# Mutating an antibody against a hemerythrin-like protein

The target was a hemerythrin-like domain-containing protein from Candidatus Campbellbacteria: MMLIKWKEEYSVNVKEIDEQHQHLISMINQLYKNISNVSLDEILLAQTLDELIEFAKNHFGTEEKYFDKFGYPEAEHHKSIHRLFTEKISLFKEGYKNKKVKISFDLIDFLEDWFLNHLASEDKKYTKFFNEHGLY

The starting antibody Fv, with heavy (H:) and light (L:) chains each numbered sequentially, was: VH: EVKLEESGGGLVQPGGSMKLSCVASGFTLKNYTMNWVRQSPEKGLEWVAEIARKPDDTGTHYAESVKGRFTISRDDSKSSVYLQMNNLRPEDTGIYYCTRGIIKILAYWGQGTLVTVSA VL: DIVLTQSPASLAVSLGQRATISCRASESLFDDDIIFLNWFQQKPGQPPKLLIYSGSRLASGVPARFSGSGSGTDFSLNIHPMEEDDIAMYFCQQNLKVPFTFGGGTKLEIK

All structures and outcomes here were predicted by a model, and none has been tested experimentally.

## Trial 1: H:Asp56 to Glu

With H:Asp56 to Glu, predicted engagement with the target faded. In the parent, meaning the best design so far, the backbone of this CDR-H2 residue hydrogen-bonded to the target's Lys7. Glutamate keeps the charge and adds only a methylene, but the variant could not be placed reliably, so its contacts offered no explanation. The parent was kept.

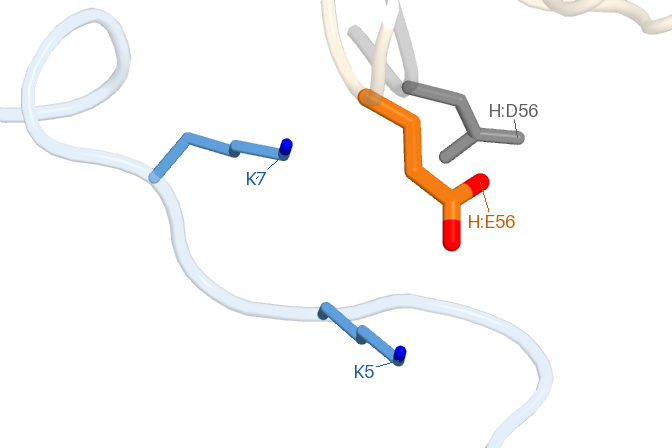
H:Asp56 to Glu near the target's Lys5 and Lys7, with the old side chain gray, the new one orange and target residues blue. These views use one predicted model apiece and draw its polar contacts as dashes; a bond that most other predictions lack is treated as absent in the text.

## Trial 2: H:Lys54 to Glu and L:Ser60 to Leu

After H:Lys54 to Glu and L:Ser60 to Leu, the modelled interface was plausibly less stable. The CDR-H2 lysine had only grazed the target's Lys7, as the CDR-L2 serine had its Asp106. The variant's binding geometry was too uncertain to show whether the charge reversal or the larger hydrophobic side chain was responsible. Both were dropped.

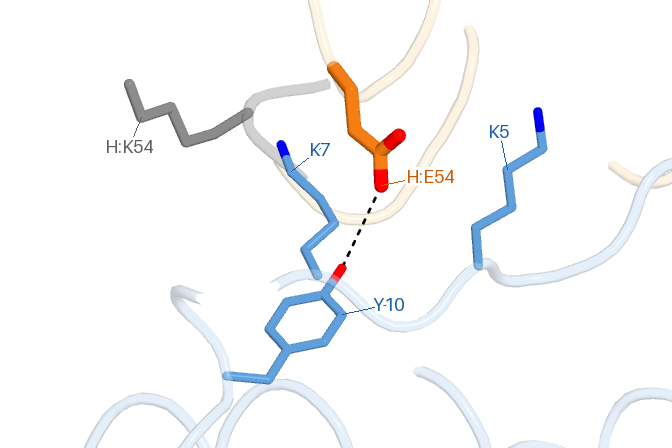
H:Lys54 to Glu beside the target's Lys5, Lys7 and Tyr10.

## Trial 3: H:Tyr32 to Arg

The binder with H:Tyr32 to Arg was predicted to outbind the parent. The CDR-H1 tyrosine had hydrogen-bonded to the backbone and side chain of the target's Asp109 while resting against its Asp113. Arginine kept the backbone bond and formed salt bridges with the target's Asp109 and Glu112.

A long, positive side chain probably suited this acidic stretch of helix well enough to outweigh a lost hydrogen bond between H:Tyr108 and the target's Asp106. This variant became the parent.

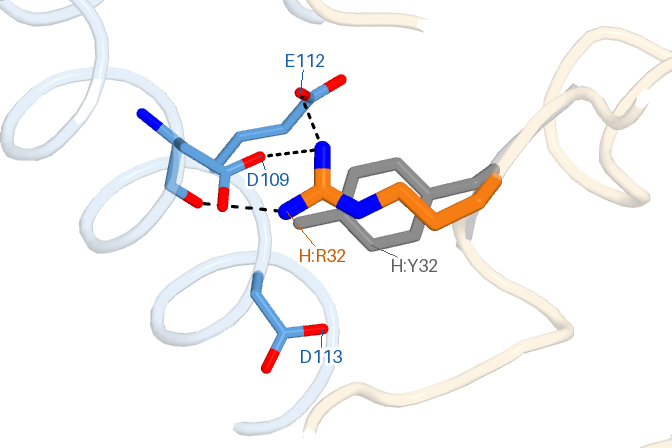
H:Tyr32 to Arg with the target's Asp109, Glu112 and Asp113.

## Trial 4: L:Tyr53 to Asp

The L:Tyr53 to Asp variant's predicted engagement remained steady. This framework position lay against the target's Phe105 with either side chain. Nearby, L:Arg57 traded packing on the target's Leu40 for its Ile35 and Phe105, while L:Phe36 lost contact with its Met1. The gains and losses may have cancelled, and the parent stayed.

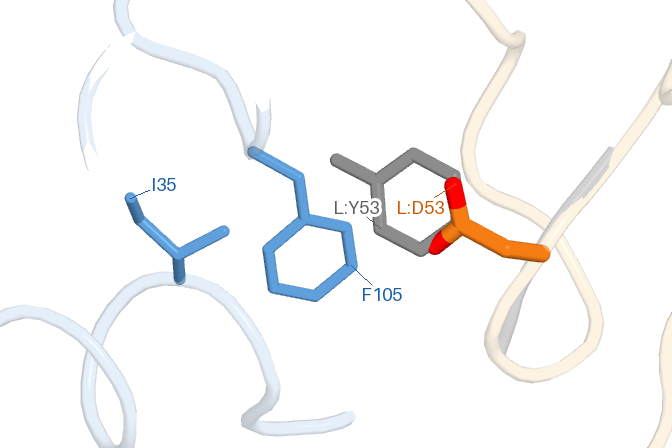
L:Tyr53 to Asp beside the target's Ile35 and Phe105.

## Trial 5: H:Pro55 to Ala and L:Asp33 to Asn

With H:Pro55 to Ala and L:Asp33 to Asn, the computed interface was plausibly more stable. Both positions kept their backbone hydrogen bonds, H:Ala55 in CDR-H2 to the target's Lys7 and L:Asn33 in CDR-L1 to its Val38, so the contacts did not explain the gain. Removing proline's constraint or aspartate's charge might have helped, but neither was tested alone. Both mutations were carried forward.

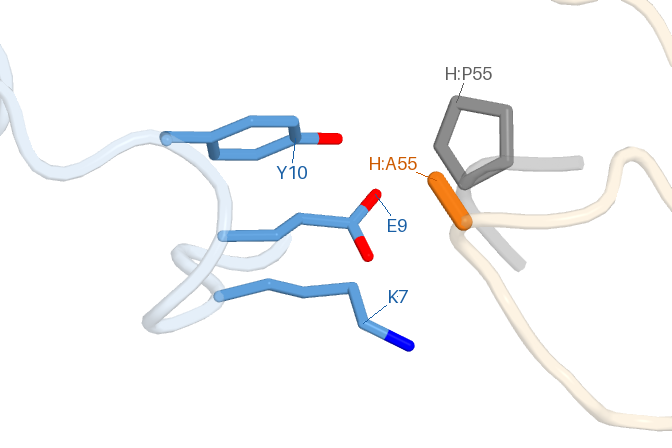
H:Pro55 to Ala near the target's Lys7, Glu9 and Tyr10.

## Trial 6: H:Lys30 to Thr and H:Ile103 to Ser

The binder with H:Lys30 to Thr and H:Ile103 to Ser matched the parent in predicted binding. The CDR-H1 mutation gave up only a faint contact with the target's Asn117. In CDR-H3, isoleucine had packed against the target's Leu3 and Tyr32, whereas serine kept only the tyrosine contact and added a hydrogen bond to it.

That bond may have offset the reduced packing and a lost hydrogen bond from H:Asn31 to the target's Asp113. Neither mutation was kept.

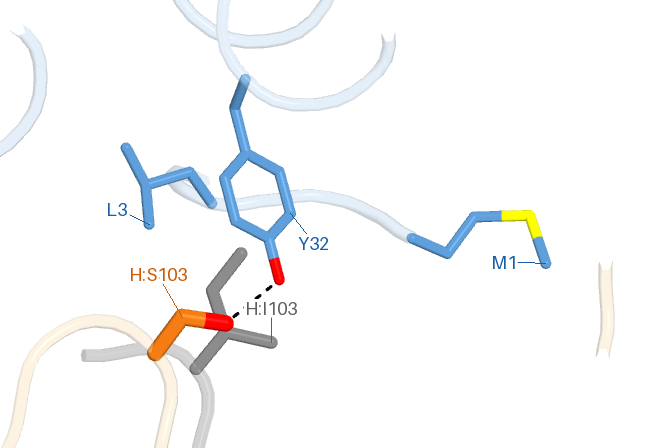
H:Ile103 to Ser with the target's Met1, Leu3 and Tyr32.

## Trial 7: H:Arg32 to Tyr and H:Ile103 to Gly

After H:Arg32 to Tyr and H:Ile103 to Gly, engagement was expected to stay about level. The restored tyrosine replaced arginine's salt bridges and backbone bond with a hydrogen bond to the target's Asp109 and packing on its Asp113. Glycine hardly reached the target's Leu3 and Tyr32, while L:Ser54 gained contact with its Ser36.

Given arginine's earlier benefit, these contacts did not readily explain a tie, and its advantage may depend on the surrounding sequence. The parent was retained.

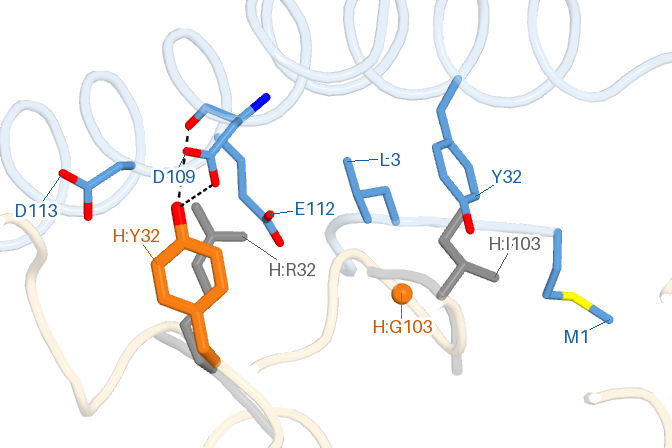
H:Arg32 to Tyr and H:Ile103 to Gly with the target's Met1, Leu3, Tyr32, Asp109, Glu112 and Asp113.

## Trial 8: H:Arg53 to His and L:Arg57 to Phe

The interface after H:Arg53 to His and L:Arg57 to Phe was predicted to be far less stable. In CDR-H2, arginine had formed a salt bridge with the target's Glu112 and a hydrogen bond to its Leu3 backbone, whereas histidine merely leaned on its Lys7. In CDR-L2, phenylalanine lay against the target's Ser36, Asn37 and Leu40 but could not replace arginine's hydrogen bonds to the backbone of Asn37 and Val38.

H:Thr28 and H:Asn31 also lost hydrogen bonds. The new contacts apparently could not repay these polar losses, though the cost of each mutation remained unknown. Both were discarded.

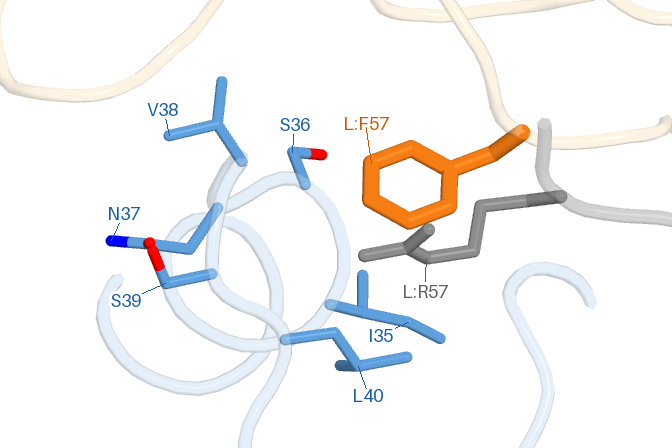
L:Arg57 to Phe along the target's Ile35 through Leu40.

## Trial 9: H:Ile102 to Leu and L:Tyr53 to His

The binder with H:Ile102 to Leu and L:Tyr53 to His was expected to outbind the parent. Like the residues they replaced, the CDR-H3 leucine packed against the target's Phe105 and Asp109, and the framework histidine against its Phe105.

The visible change came at H:Ile103, which now also reached the target's Phe105 and Ile108. Small changes in shape may have let CDR-H3 settle more snugly on this hydrophobic patch, although neither mutation could be credited alone. Both entered the parent.

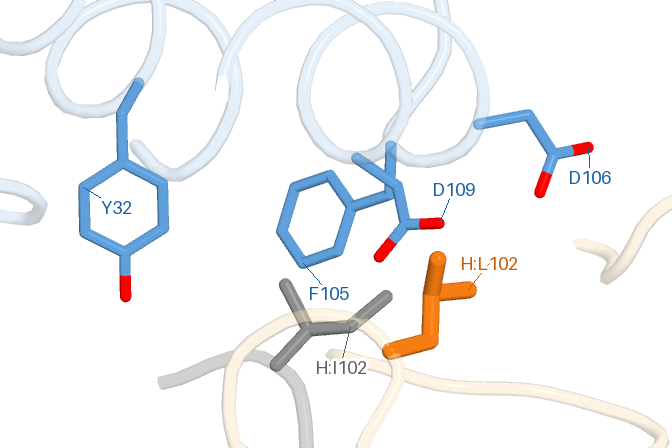
H:Ile102 to Leu with the target's Tyr32, Phe105, Asp106 and Asp109.

## Trial 10: H:Ile105 to Thr and L:Phe100 to Tyr

With H:Ile105 to Thr and L:Phe100 to Tyr, modelled engagement held steady. The smaller threonine in CDR-H3 only brushed the target's Phe105, where isoleucine had packed, and neither aromatic residue in CDR-L3 made lasting contact. L:Asp32 gained a salt bridge with the target's Lys33 as L:Ile34 lost touch with its Met1. These shifts may have balanced out, and the parent stayed.

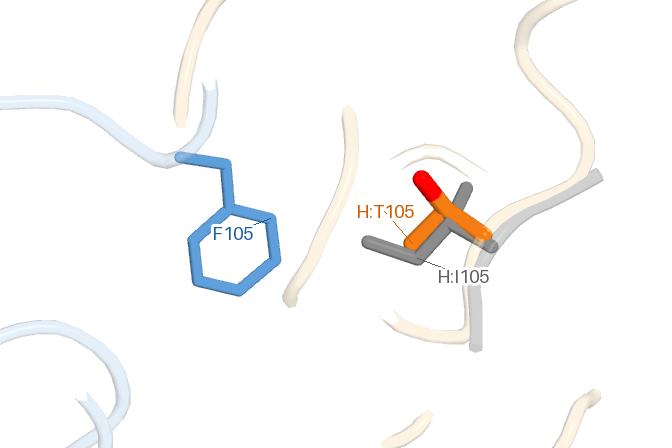
H:Ile105 to Thr beside the target's Phe105.

## Trial 11: H:Ile103 to Gly and L:His53 to Tyr

After H:Ile103 to Gly and L:His53 to Tyr, the modelled interface was plausibly less stable. Isoleucine had nestled among the target's Leu3, Tyr32, Phe105 and Ile108, but glycine only skimmed Leu3 and Tyr32. The restored light-chain tyrosine also made little contact with the target's Phe105.

Glycine had been tolerated in trial 7, when H:Ile103 had less packing to lose. It may have cost more here, or reverting L:His53 may have undone the earlier gain. Neither mutation was kept.

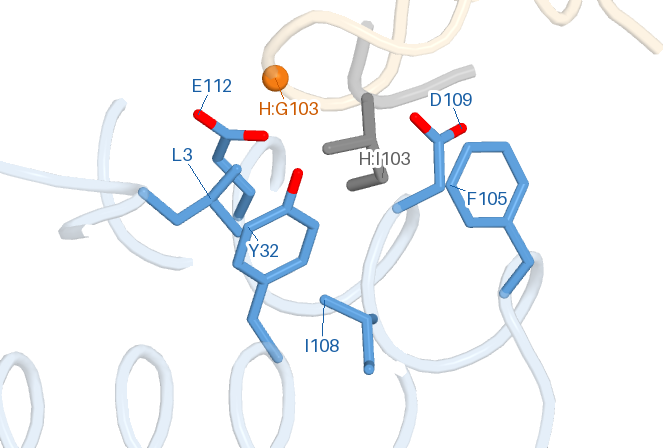
H:Ile103 to Gly among the target's Leu3, Tyr32, Phe105, Ile108, Asp109 and Glu112.

## Trial 12: L:Val98 to Leu

The binder with L:Val98 to Leu was predicted to match the parent. Neither side chain at this CDR-L3 position touched the target consistently, so a conservative swap probably had little to alter. Valine stayed.

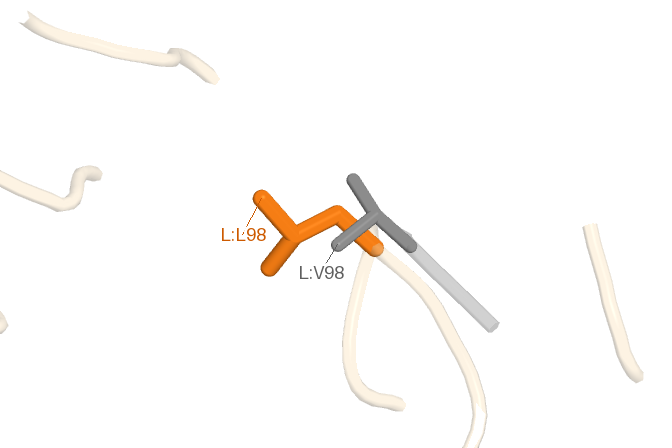
L:Val98 to Leu, with no target residue near enough to draw.

## Trial 13: H:Ala107 to Leu

The H:Ala107 to Leu variant's computed engagement weakened. Alanine at this CDR-H3 position had no lasting target contact, and leucine only grazed the target's Phe105 and Asp106. Meanwhile, H:Ile103 lost its packing on the target's Phe105 and Ile108, and H:Asn31 its hydrogen bond to the target's Asp113.

The added bulk may have unsettled the loop, at a cost that gains at H:Thr28, H:Leu102 and L:Arg57 did not cover. Alanine was retained.

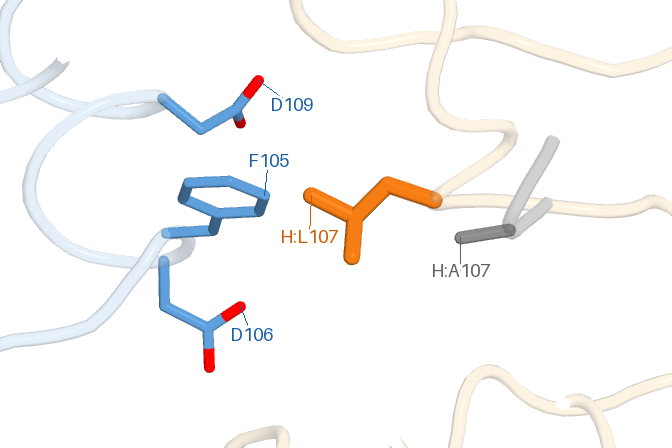
H:Ala107 to Leu near the target's Phe105, Asp106 and Asp109.

## Trial 14: H:Lys30 to Ser

After H:Lys30 to Ser, the predicted interface was about as stable as before. Lysine had only brushed the target's Asn117, and serine made no persistent contact. Together with the threonine in trial 6, this suggested that the side chain contributed little. The parent was unchanged.

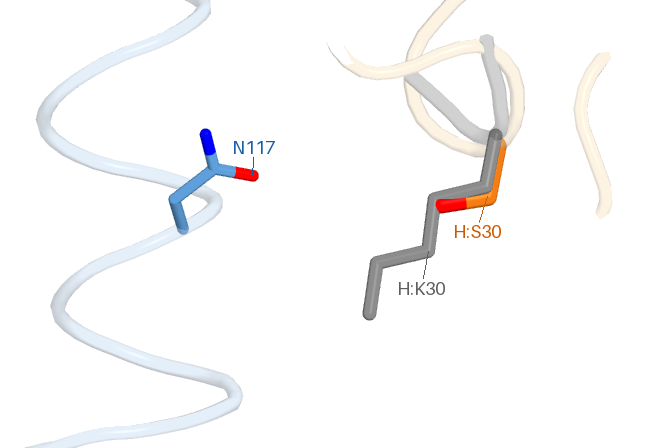
H:Lys30 to Ser beside the target's Asn117.

## Trial 15: H:Arg32 to His and L:Ile35 to Tyr

The binder with H:Arg32 to His and L:Ile35 to Tyr was predicted to underperform the parent by a wide margin. Histidine, shorter and mostly neutral, hydrogen-bonded to the target's Asp113 but gave up arginine's bonds to its Asp109 and Glu112. In CDR-L1, tyrosine rested on the target's Val38, as isoleucine had.

The missing salt bridges may have contributed, but trial 7 lost them without a net penalty, so histidine's particular fit or the bulk of L:Tyr35 could also have mattered. Both mutations were dropped.

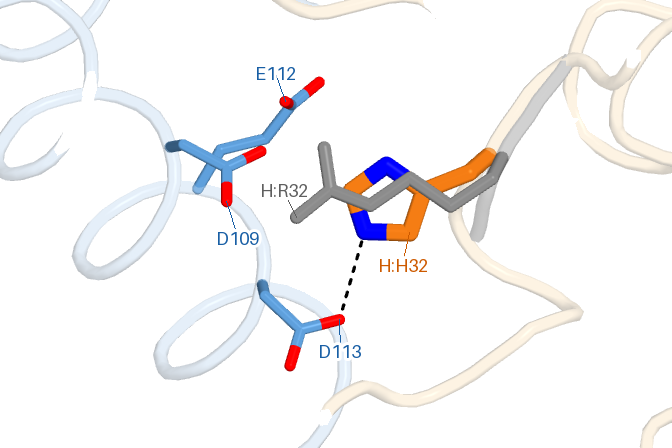
H:Arg32 to His with the target's Asp109, Glu112 and Asp113.

## Trial 16: H:Arg32 to Lys and L:Ser54 to Tyr

With H:Arg32 to Lys and L:Ser54 to Tyr, predicted engagement declined. Lysine kept the salt bridges to the target's Asp109 and Glu112 but lost the bond to the Asp109 backbone. In CDR-L2, where serine had hardly touched the target's Phe105, tyrosine packed against it and the target's Tyr32, hydrogen-bonding to the latter.

H:Ile105 and L:Ile34 lost their packing on the target's Phe105 and Met1, respectively. The new ring may have displaced its neighbours, or charge alone may not have replaced arginine. The parent was kept.

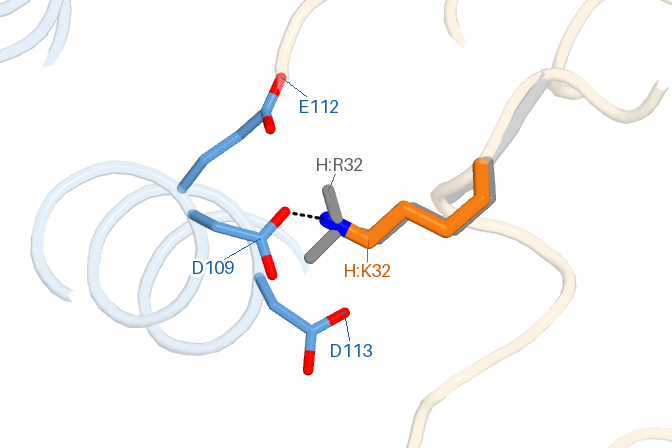
H:Arg32 to Lys with the target's Asp109, Glu112 and Asp113.

## Trial 17: H:Leu102 to Phe and L:Arg57 to Tyr

After H:Leu102 to Phe and L:Arg57 to Tyr, the computed interface was far less stable. Phenylalanine kept leucine's contacts and spread onto the target's Leu3, Tyr32 and Ile108, but H:Ile103 lost its hold on the target's Phe105 and Ile108. L:Tyr57 hydrogen-bonded to the target's backbone at Asn37 and Leu40, where arginine had bonded at Ile35 and Asn37.

The contacts alone did not explain so large a drop. Crowding in CDR-H3 and the loss of arginine's charge were both possible causes. Neither mutation was kept.

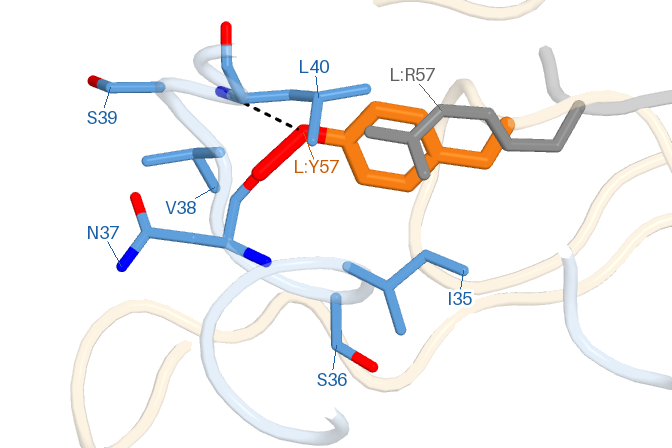
L:Arg57 to Tyr along the target's Ile35 through Leu40.

## The final design

The best design came from trial 9 and was predicted to bind far better than the start, with a confidently modelled interface. It carried H:Tyr32 to Arg, H:Pro55 to Ala, H:Ile102 to Leu, L:Asp33 to Asn and L:Tyr53 to His.

Its sequence was: VH: EVKLEESGGGLVQPGGSMKLSCVASGFTLKNRTMNWVRQSPEKGLEWVAEIARKADDTGTHYAESVKGRFTISRDDSKSSVYLQMNNLRPEDTGIYYCTRGLIKILAYWGQGTLVTVSA VL: DIVLTQSPASLAVSLGQRATISCRASESLFDDNIIFLNWFQQKPGQPPKLLIHSGSRLASGVPARFSGSGSGTDFSLNIHPMEEDDIAMYFCQQNLKVPFTFGGGTKLEIK

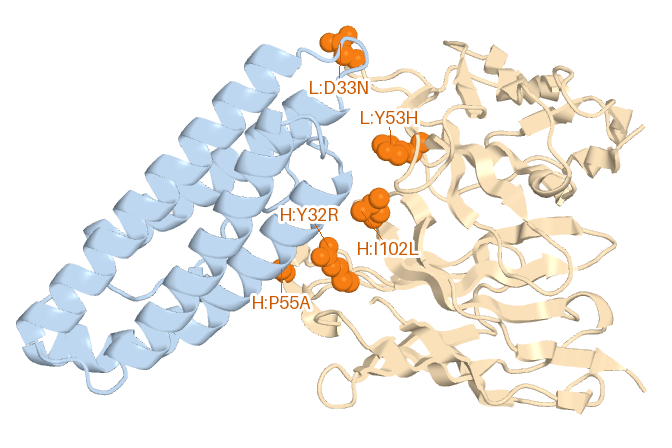
The final complex, with the target pale blue, the binder pale orange and side chains that differ from the start as orange spheres.

## What this target wants from a binder

The predictions favored long, positive side chains facing the target's acidic helix: H:Arg32, H:Arg53 and H:Arg100 paired with its Asp109 and Glu112. Only H:Arg32 was shown to help on its own. Farther along, the small polar residues H:Thr28 and H:Asn31 supplied hydrogen bonds around the target's Asp113 and Asn117.

On the target's hydrophobic patch of Leu3, Tyr32, Phe105 and Ile108, they favored medium-sized aliphatic residues, H:Leu102 and H:Ile103, with L:His53 alongside and a small H:Ala107 nearby. H:Ile105 packed here too, but appeared to tolerate threonine.

Along the target's Ile35 through Leu40, the favored design hydrogen-bonded to the backbone through L:Arg57 and L:Asn33, and covered the target's Val38 with the hydrophobic L:Phe30 and L:Ile35.

The predictions argued against H:Ala107 to Leu and H:Asp56 to Glu, each unfavorable alone. They also cautioned against replacing H:Arg53 or L:Arg57, putting histidine or lysine in place of H:Arg32, or introducing aromatic rings at H:Leu102, L:Ile35 or L:Ser54, though those mutations were tested only in pairs. Peripheral swaps at H:Lys30 and L:Val98 changed little. Where a bulkier residue gained contacts while its neighbours lost theirs, predicted binding fell.